# Designing a minibinder against ribosome-binding factor A

Our story began at a phenylalanine on a loop of bacterial ribosome-binding factor A, just ahead of a beta strand. Its aromatic ring was our landmark on the target, and a helical minibinder of 92 residues was modelled against the surface around it.

The target sequence: MASIRCERVSTLLQKEIGEILLKGLRDPRIGFVTVTGVEVTKDMRSAKVFVSILGDALVKKETMEALHHARPYIQNQLGTRIRLRFMPILHFYLDESGERGARIESLIQKLHLETK

The starting binder: SRAAILEGVDVERFARDVVENLRLRFGAELSRPDPLEAMARFLERAARFFGTEGLEEARRDVERATSLEEVERHLVAYLRRRRESLRRARRQ

Predicted starting complex, target first:
């Protein structure tokens, strides 16, 4: 039952976040983006949002930073579009499911560890 | 527009990701207006980044598509043309 509810919420979030990203972000730092998956935790406190970004590595990095900064706006817009008892906190990740994508994700994580 | 955006970019993979998002949101069925409206918004947003050249042809092709596979092919064709146009402009 919880697994089915998590899958339903994940699908709903993927649909609605996809619409918000397609429709409304006017930040010129945000490149062209689509949502490829959402994973909601079992307690529904947070959601991993995976995105695919059209652009080179610099565009992808800048878009990810802009998405992070836009998170409060995206969560507010999401709250006006769906009714959940508790809205999960969104965390954005670059989709690394392909071979090239997996390599990029590994490099980004290594850079973050080295700078922290 | 950002002239470097499409240089060296895998437009085929991106188009597949867009189509899979459409499949999730609307299913494979294109007879409903919702998938066409979503694609129209997508193409209008793409035109903000890449200009309007070829946009009306791409819109028309997508509107006539009878499968998401056709939508993907038309999107790939549009993005390839924009990549070549932007690549040519950069060499100026």
């Amino acid at each position: 039952m919880a697994s089915i509810r998590c899958e339903r919420v994940s699908t709903l979030l993927q649909k609605e976040i996809g619409e918000i990203l397609l429709k409304g972000l006017r930040d010129p730092r945000i490149g062209f983006v689509t949502v490829t998956g959402v994973e909601v935790t079992k307690d529904m406190r947070s959601a991993k949002v995976f995105v695919s970004i059209l652009g080179d590595a610099l565009v992808k990095k800048e878009t990810m930073e802009a998405l992070h900064h836009a998170r409060p706006y995206i969560q507010n817009q999401l709250g006006t579009r769906i009714r959940l008892r508790f809205m999960p906190i969104l965390h954005f990740y670059l989709d690394e499911s392909g071979e090239r994508g997996a390599r990029i994700e590994s490099l980004i994580q290594k850079l973050h560890l080295e700078t922290k | 527009s950002r002239a470097a955006i499409l240089e060296g970019v895998d437009v085929e993979r991106f188009a597949r990701d867009v189509v899979e998002n459409l499949r999730l949101r609307f299913g494979a069925e294109l007879s409903r207006p919702d998938p066409l409206e979503a694609m129209a918004r997508f193409l209008e947003r793409a035109a903000r980044f890449f200009g309007t050249e070829g946009l009306e042809e791409a819109r028309r092709d997508v509107e006539r598509a009878t499968s998401l596979e056709e939508v993907e092919r038309h999107l790939v064709a549009y993005l390839r043309r924009r990549r070549e146009s932007l690549r040519r402009a950069r060499r100026q």

Every structure and outcome here came from a computer prediction, and none was measured.

At the outset, the binder's Phe14, Phe42, Ala46 and Phe49 surrounded that landmark, the target's Phe32. The binder's second helix crossed the target's strands and reached a helix bearing Lys15 and Glu19. A script chose the substitutions, and each trial was built on and compared with the best design so far, which we will call the incumbent.

## Trial 1: R45M

The predicted binding verdict on R45M was that it worsened. The binder's Arg45 had rested against the target's Leu22 and hydrogen-bonded to its backbone. With methionine, the model could not place the binder confidently. Methionine cannot donate that bond, which may have been what was missed.

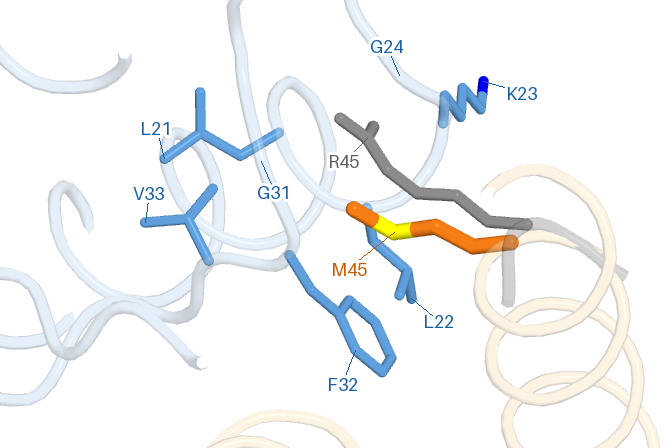
R45M near the target's Leu22, Lys23 and Phe32, with the old side chain gray, the new one orange and target residues blue. Each close-up shows one of several predicted models, with close polar atoms joined by dashes; the text follows the consensus of the predictions, so the two can differ.

## Trial 2: E20N

E20N against the incumbent gave the variant the advantage in predicted binding. The binder's Glu20, on the second helix, had lacked a steady partner. Asparagine hydrogen-bonded to the target's Glu105 and lay against Ile108, while the binder's Arg16 gained a salt bridge to Glu105. Trading an acid for a neutral amide plausibly eased the approach to that glutamate. We carried E20N forward.

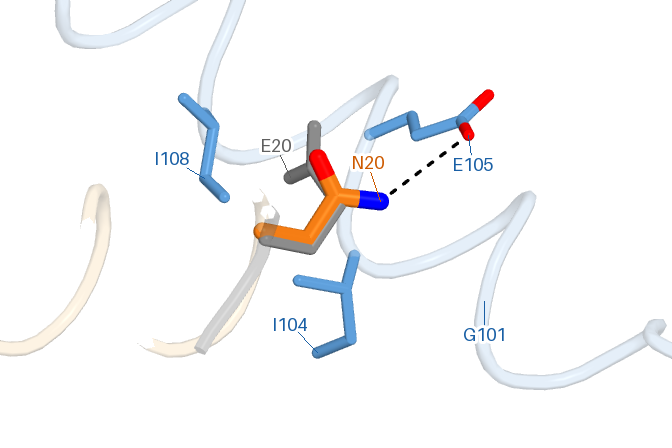
E20N by the target's Ile104, Glu105 and Ile108, with the old binder laid onto the new pose.

## Trial 3: E7A/R13I

The model said E7A/R13I weakened the interface. The binder's Glu7 had only brushed the target's Asp56, and alanine found no steady partner. At binder position 13, arginine had grazed the target's Gly98, Gly101 and Glu105, whereas isoleucine grazed only Gly98. Such faint contacts hardly explained the result, and we kept the incumbent.

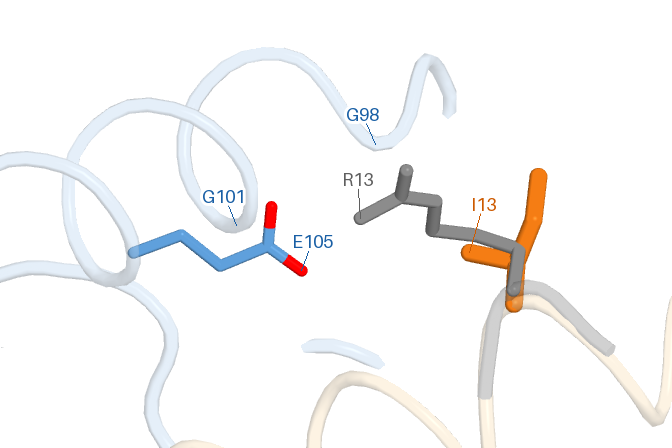
R13I near the target's Gly98, Gly101 and Glu105.

## Trial 4: A38L

With A38L, predicted binding improved. Ala38, on the binder's third helix, had scarcely reached the target's Leu22. The longer leucine settled against the target's Lys23, probably using the nonpolar stem of that side chain. The binder's Arg25 also gained a salt bridge to the target's Glu16. This variant became the incumbent.

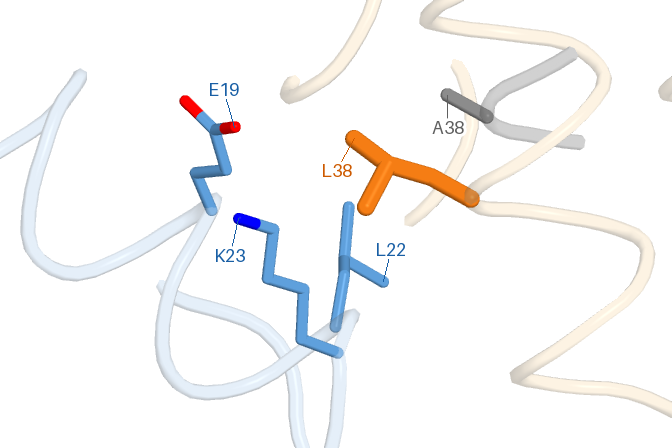
A38L beside the target's Glu19, Leu22 and Lys23.

## Trial 5: R25A

Between R25A and the incumbent, the predicted advantage went to the incumbent. Alanine still touched the target's Lys15, but the salt bridges to Glu16 and Glu19 were gone, as was the hydrogen bond from binder Asn21 to the backbone of target Val35. The arginine's pairing with those acids apparently outweighed its closeness to the target's positively charged Arg81.

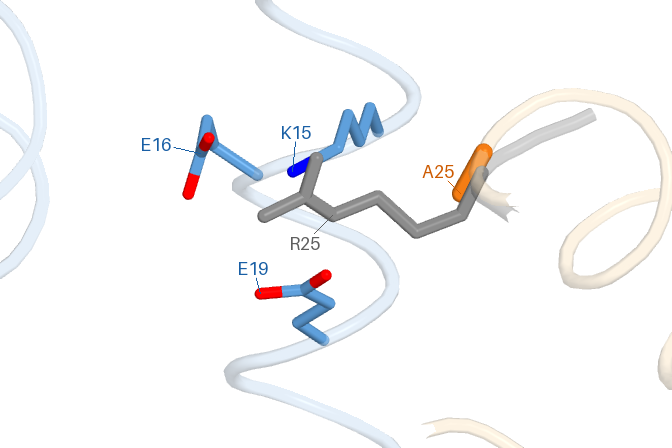
R25A facing the target's Lys15, Glu16 and Glu19.

## Trial 6: F14Y

According to the model, F14Y left the interface about as strong. The binder's Phe14 lay among the target's Phe32, Val33, Ser52, Ile53 and Leu54. Tyrosine kept most of that packing and added a hydrogen bond to the backbone of Phe32. There seemed to be room for a hydroxyl but no net reward, so phenylalanine stayed.

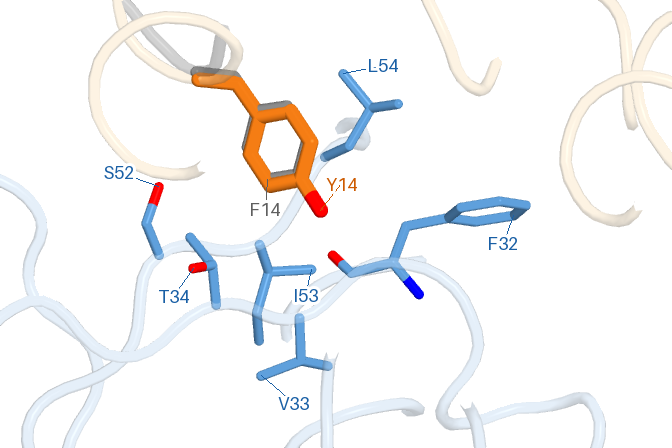
F14Y among the target's Phe32, Thr34, Ile53 and Leu54.

## Trial 7: F14E

For F14E, the computed verdict was far worse binding. No reliable pose emerged. Glutamate removed the ring that both phenylalanine and tyrosine had offered, and it would have put a charge on a largely nonpolar patch, where shedding water is costly.

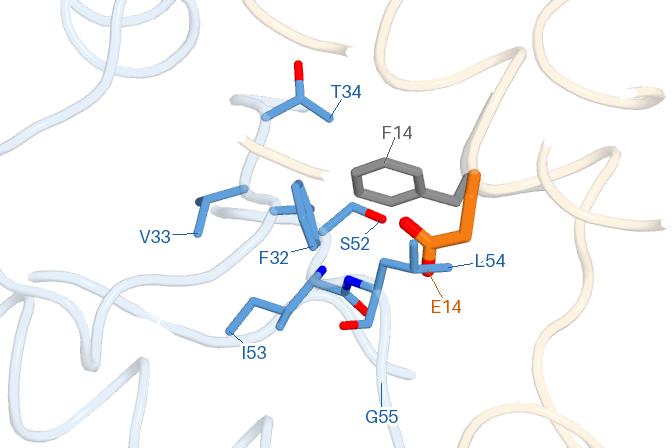
F14E near the target's Phe32, Ile53 and Leu54, with the variant laid onto the earlier design's pose.

## Trial 8: V9S/D17N/L79F

V9S/D17N/L79F beat the incumbent in predicted binding. Serine at binder position 9, in a loop, kept valine's contact with the target's Leu54 and hydrogen-bonded to the backbone of Gly55. Asn17 preserved the aspartate's hydrogen bond to the target's Ser52, while its packing shifted from Thr36 and Ser52 to Thr34. On the binder's fifth helix, Phe79 met the target's Leu54, as leucine had. We could not divide the credit, and all three went forward.

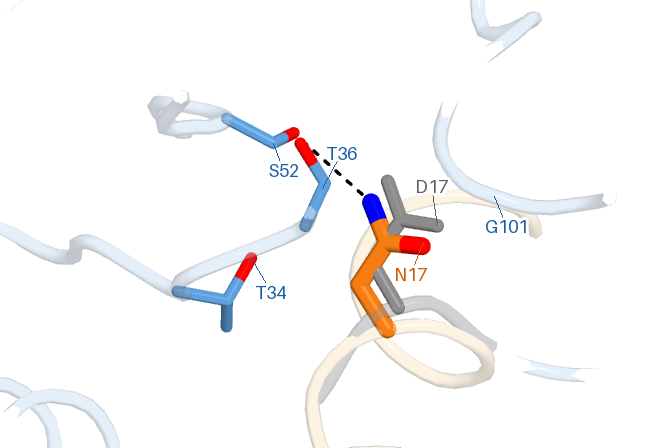
D17N beside the target's Thr34, Thr36 and Ser52.

## Trial 9: F26Y

The model found the interface essentially as strong with F26Y. The binder's Phe26 had just skimmed the target's Glu19, and tyrosine formed a hydrogen bond to it. Such a bond competes with water, which may be why it brought no clear gain. The incumbent stood.

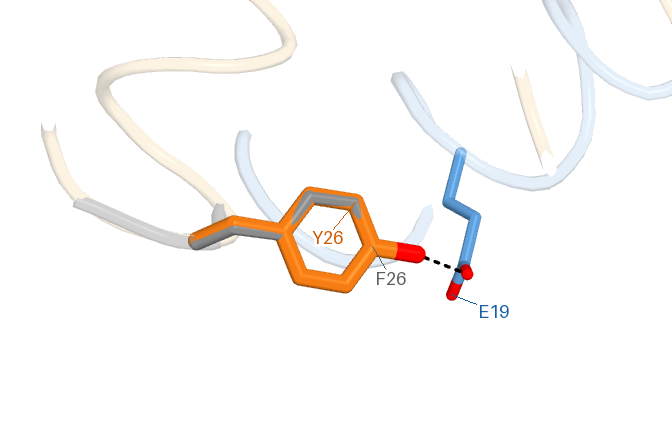
F26Y next to the target's Glu19.

## Trial 10: R13E/R25A/F26Y

Predicted binding worsened with R13E/R25A/F26Y. The binder's Arg13 had lain against the target's Gly98, which glutamate only brushed. Tyr26 again bonded to the target's Glu19, but Ala25 gave up the salt bridges to Glu16 and Glu19. The tyrosine evidently did not offset the other changes.

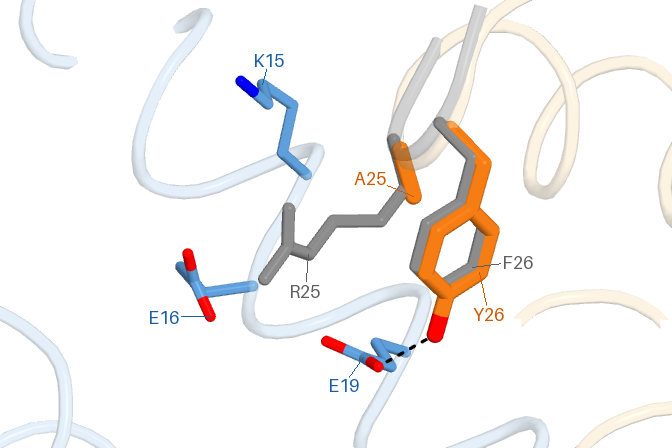
R25A/F26Y by the target's Lys15, Glu16 and Glu19.

## Trial 11: R25A/A40R

R25A/A40R lost to the incumbent in the binding prediction. The bridges to the target's Glu16 and Glu19 disappeared again. Position 40, on the binder's third helix, made no lasting target contact as either alanine or arginine. Restoring the binder's overall charge at a spot with no partner seemed to be no replacement.

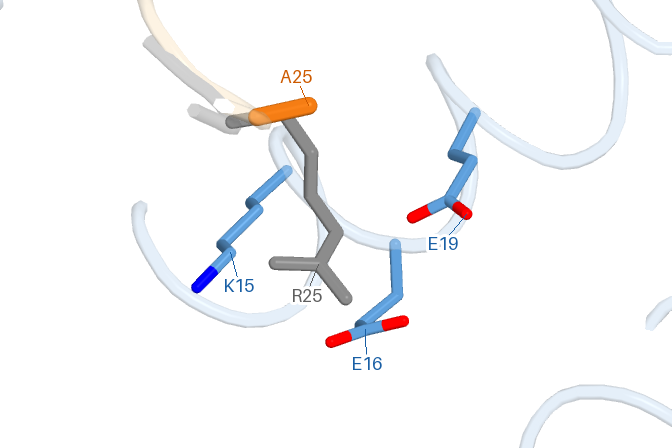
R25A near the target's Lys15, Glu16 and Glu19.

## Trial 12: R13E/R25A/A28D

The model said R13E/R25A/A28D made for a weaker interface. The binder's Glu13 only grazed the target, Ala25 formed no salt bridges, and Asp28, in a loop, lost alanine's faint contact with the target's His112. The bond from binder Asn20 to target Glu105 went too. A more negative binder may have suited these glutamates poorly, though R25A had already been a setback alone.

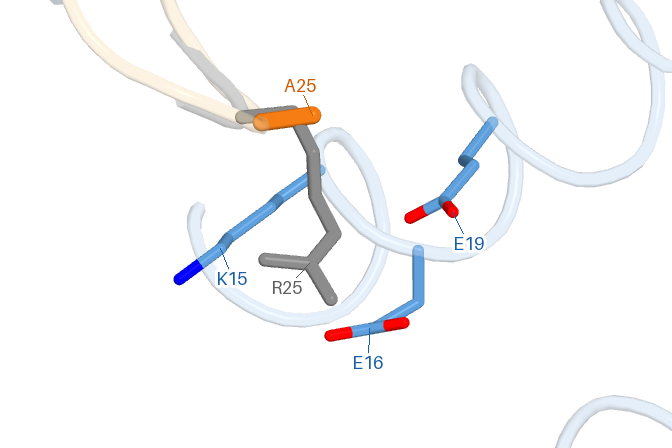
R25A opposite the target's Lys15, Glu16 and Glu19.

## Trial 13: F26W/F49K

The verdict on F26W/F49K was improved binding, as modelled. Tryptophan at binder position 26 lay against the target's Glu19, which phenylalanine had hardly reached. On the third helix, Lys49 kept the old ring's contact with the target's Phe32, presumably through its hydrocarbon stem. Neither substitution was tested alone, so the pair shared the credit and entered the incumbent together.

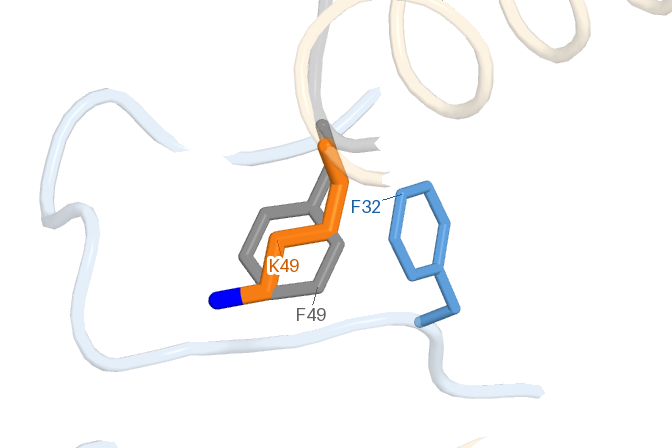
F49K against the target's Phe32.

## Trial 14: N21D/R41I

With N21D/R41I, the predicted advantage went to the incumbent by a wide margin. The binder's Asn21 had touched the target's Leu22 and hydrogen-bonded to the backbone of Val35. Aspartate, which lacks the amide's donor group, lost both contacts. Meanwhile, isoleucine at binder position 41 removed a positive charge near the target's Lys23 and packed against both it and Leu22. The lost bond was the likelier culprit, but the trial did not separate the two.

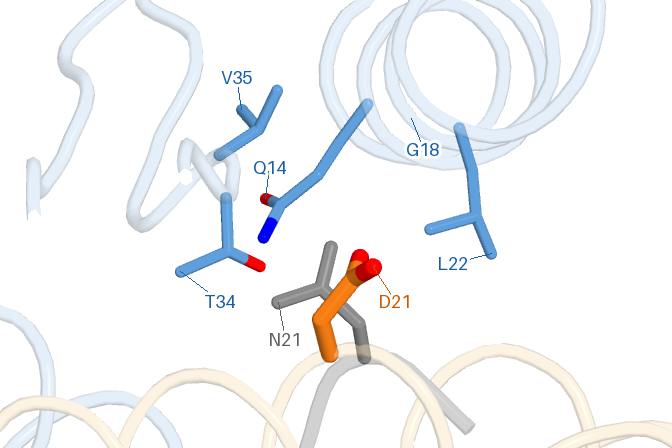
N21D near the target's Gln14, Leu22, Thr34 and Val35.

## Trial 15: N17Y

The model said N17Y greatly weakened the interface. The binder's Asn17 had fitted against the target's Thr34 and bonded to Ser52, whereas the tyrosine variant had no trustworthy pose. Aspartate and asparagine had both made that bond, so the much larger ring was probably too bulky here.

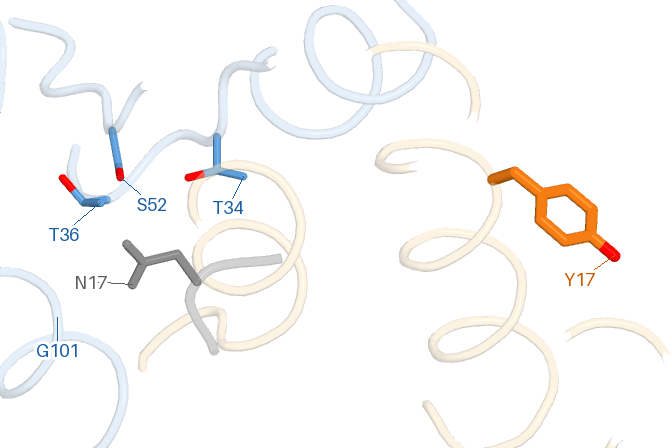
N17Y by the target's Thr34, Thr36 and Ser52, with the variant laid onto the earlier design's pose.

## Trial 16: F14S/R16Y/W26R

Predicted binding worsened sharply with F14S/R16Y/W26R. The model could not settle on a pose. The substitutions removed the ring beside the target's Phe32 and Leu54, the charge paired with Glu105, and the tryptophan against Glu19. Losing Phe14 might have been enough, given trial 7, but any of the three could have contributed.

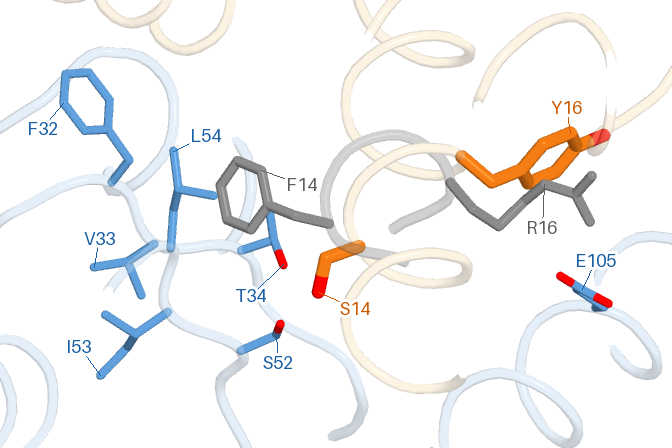
F14S/R16Y near the target's Phe32, Leu54 and Glu105, with the variant laid onto the earlier design's pose.

## Trial 17: F14Y

F14Y against the current incumbent was about a tie in predicted binding. Tyrosine kept the packing against the target's Phe32, Val33, Thr34 and Leu54, lost Ile53, and this time bonded to the backbone of Val33. Once more the ring seemed to matter more than the hydroxyl, and we retained phenylalanine.

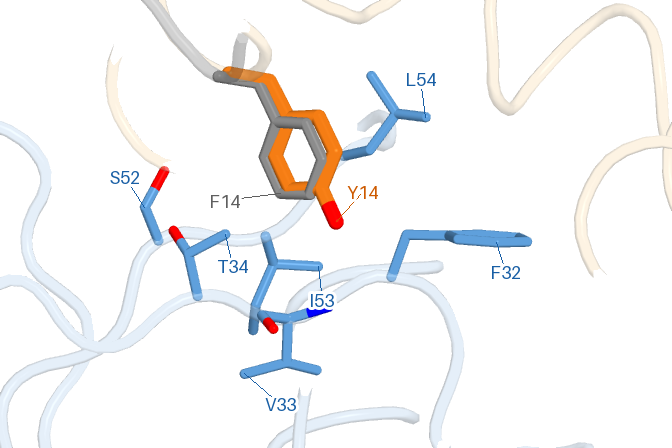
F14Y among the target's Phe32, Val33, Thr34 and Leu54.

## What this target asked of a binder

The best design came from trial 13 and carried V9S/D17N/E20N/F26W/A38L/F49K/L79F. Its predicted binding was far better than that of the starting design, and its interface was modelled with confidence.

Its sequence: SRAAILEGSDVERFARNVVNNLRLRWGAELSRPDPLELMARFLERAARKFGTEGLEEARRDVERATSLEEVERHLVAYFRRRRESLRRARRQ

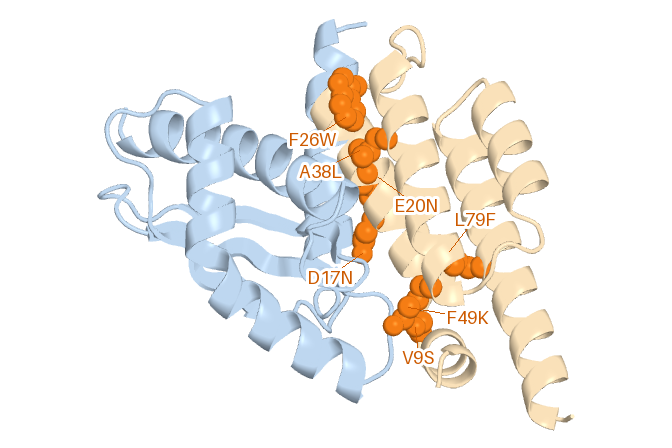
The final complex, with the target pale blue, the binder pale orange and the side chains that differ from the start as orange spheres.

The predictions favored an aromatic ring, phenylalanine or tyrosine, at binder position 14, against the target's Phe32 and Leu54. The binder's Phe42, Phe50 and Phe79 also covered that patch, though none was tested individually. Nearby, leucine was preferred to alanine at binder position 38, reaching the target's Lys23.

Around that packing, the predictions favored compact polar side chains, with binder asparagines at 17 for the target's Ser52, at 20 for Glu105 and, less certainly, at 21 for the backbone of Val35. They favored arginine at binder position 25, facing the target's Glu16 and Glu19, and at 45, bonding to the backbone of Leu22. The binder's Ser9, Asn17, Phe79, Trp26 and Lys49 came in only as parts of combinations.

The things to avoid, by these predictions, were an acid in place of the ring at binder position 14, bulk at 17, an acid at 20, and the loss of either of those arginines. An extra hydrogen bond, as tyrosine showed at positions 14 and 26, was no guarantee of stronger predicted binding.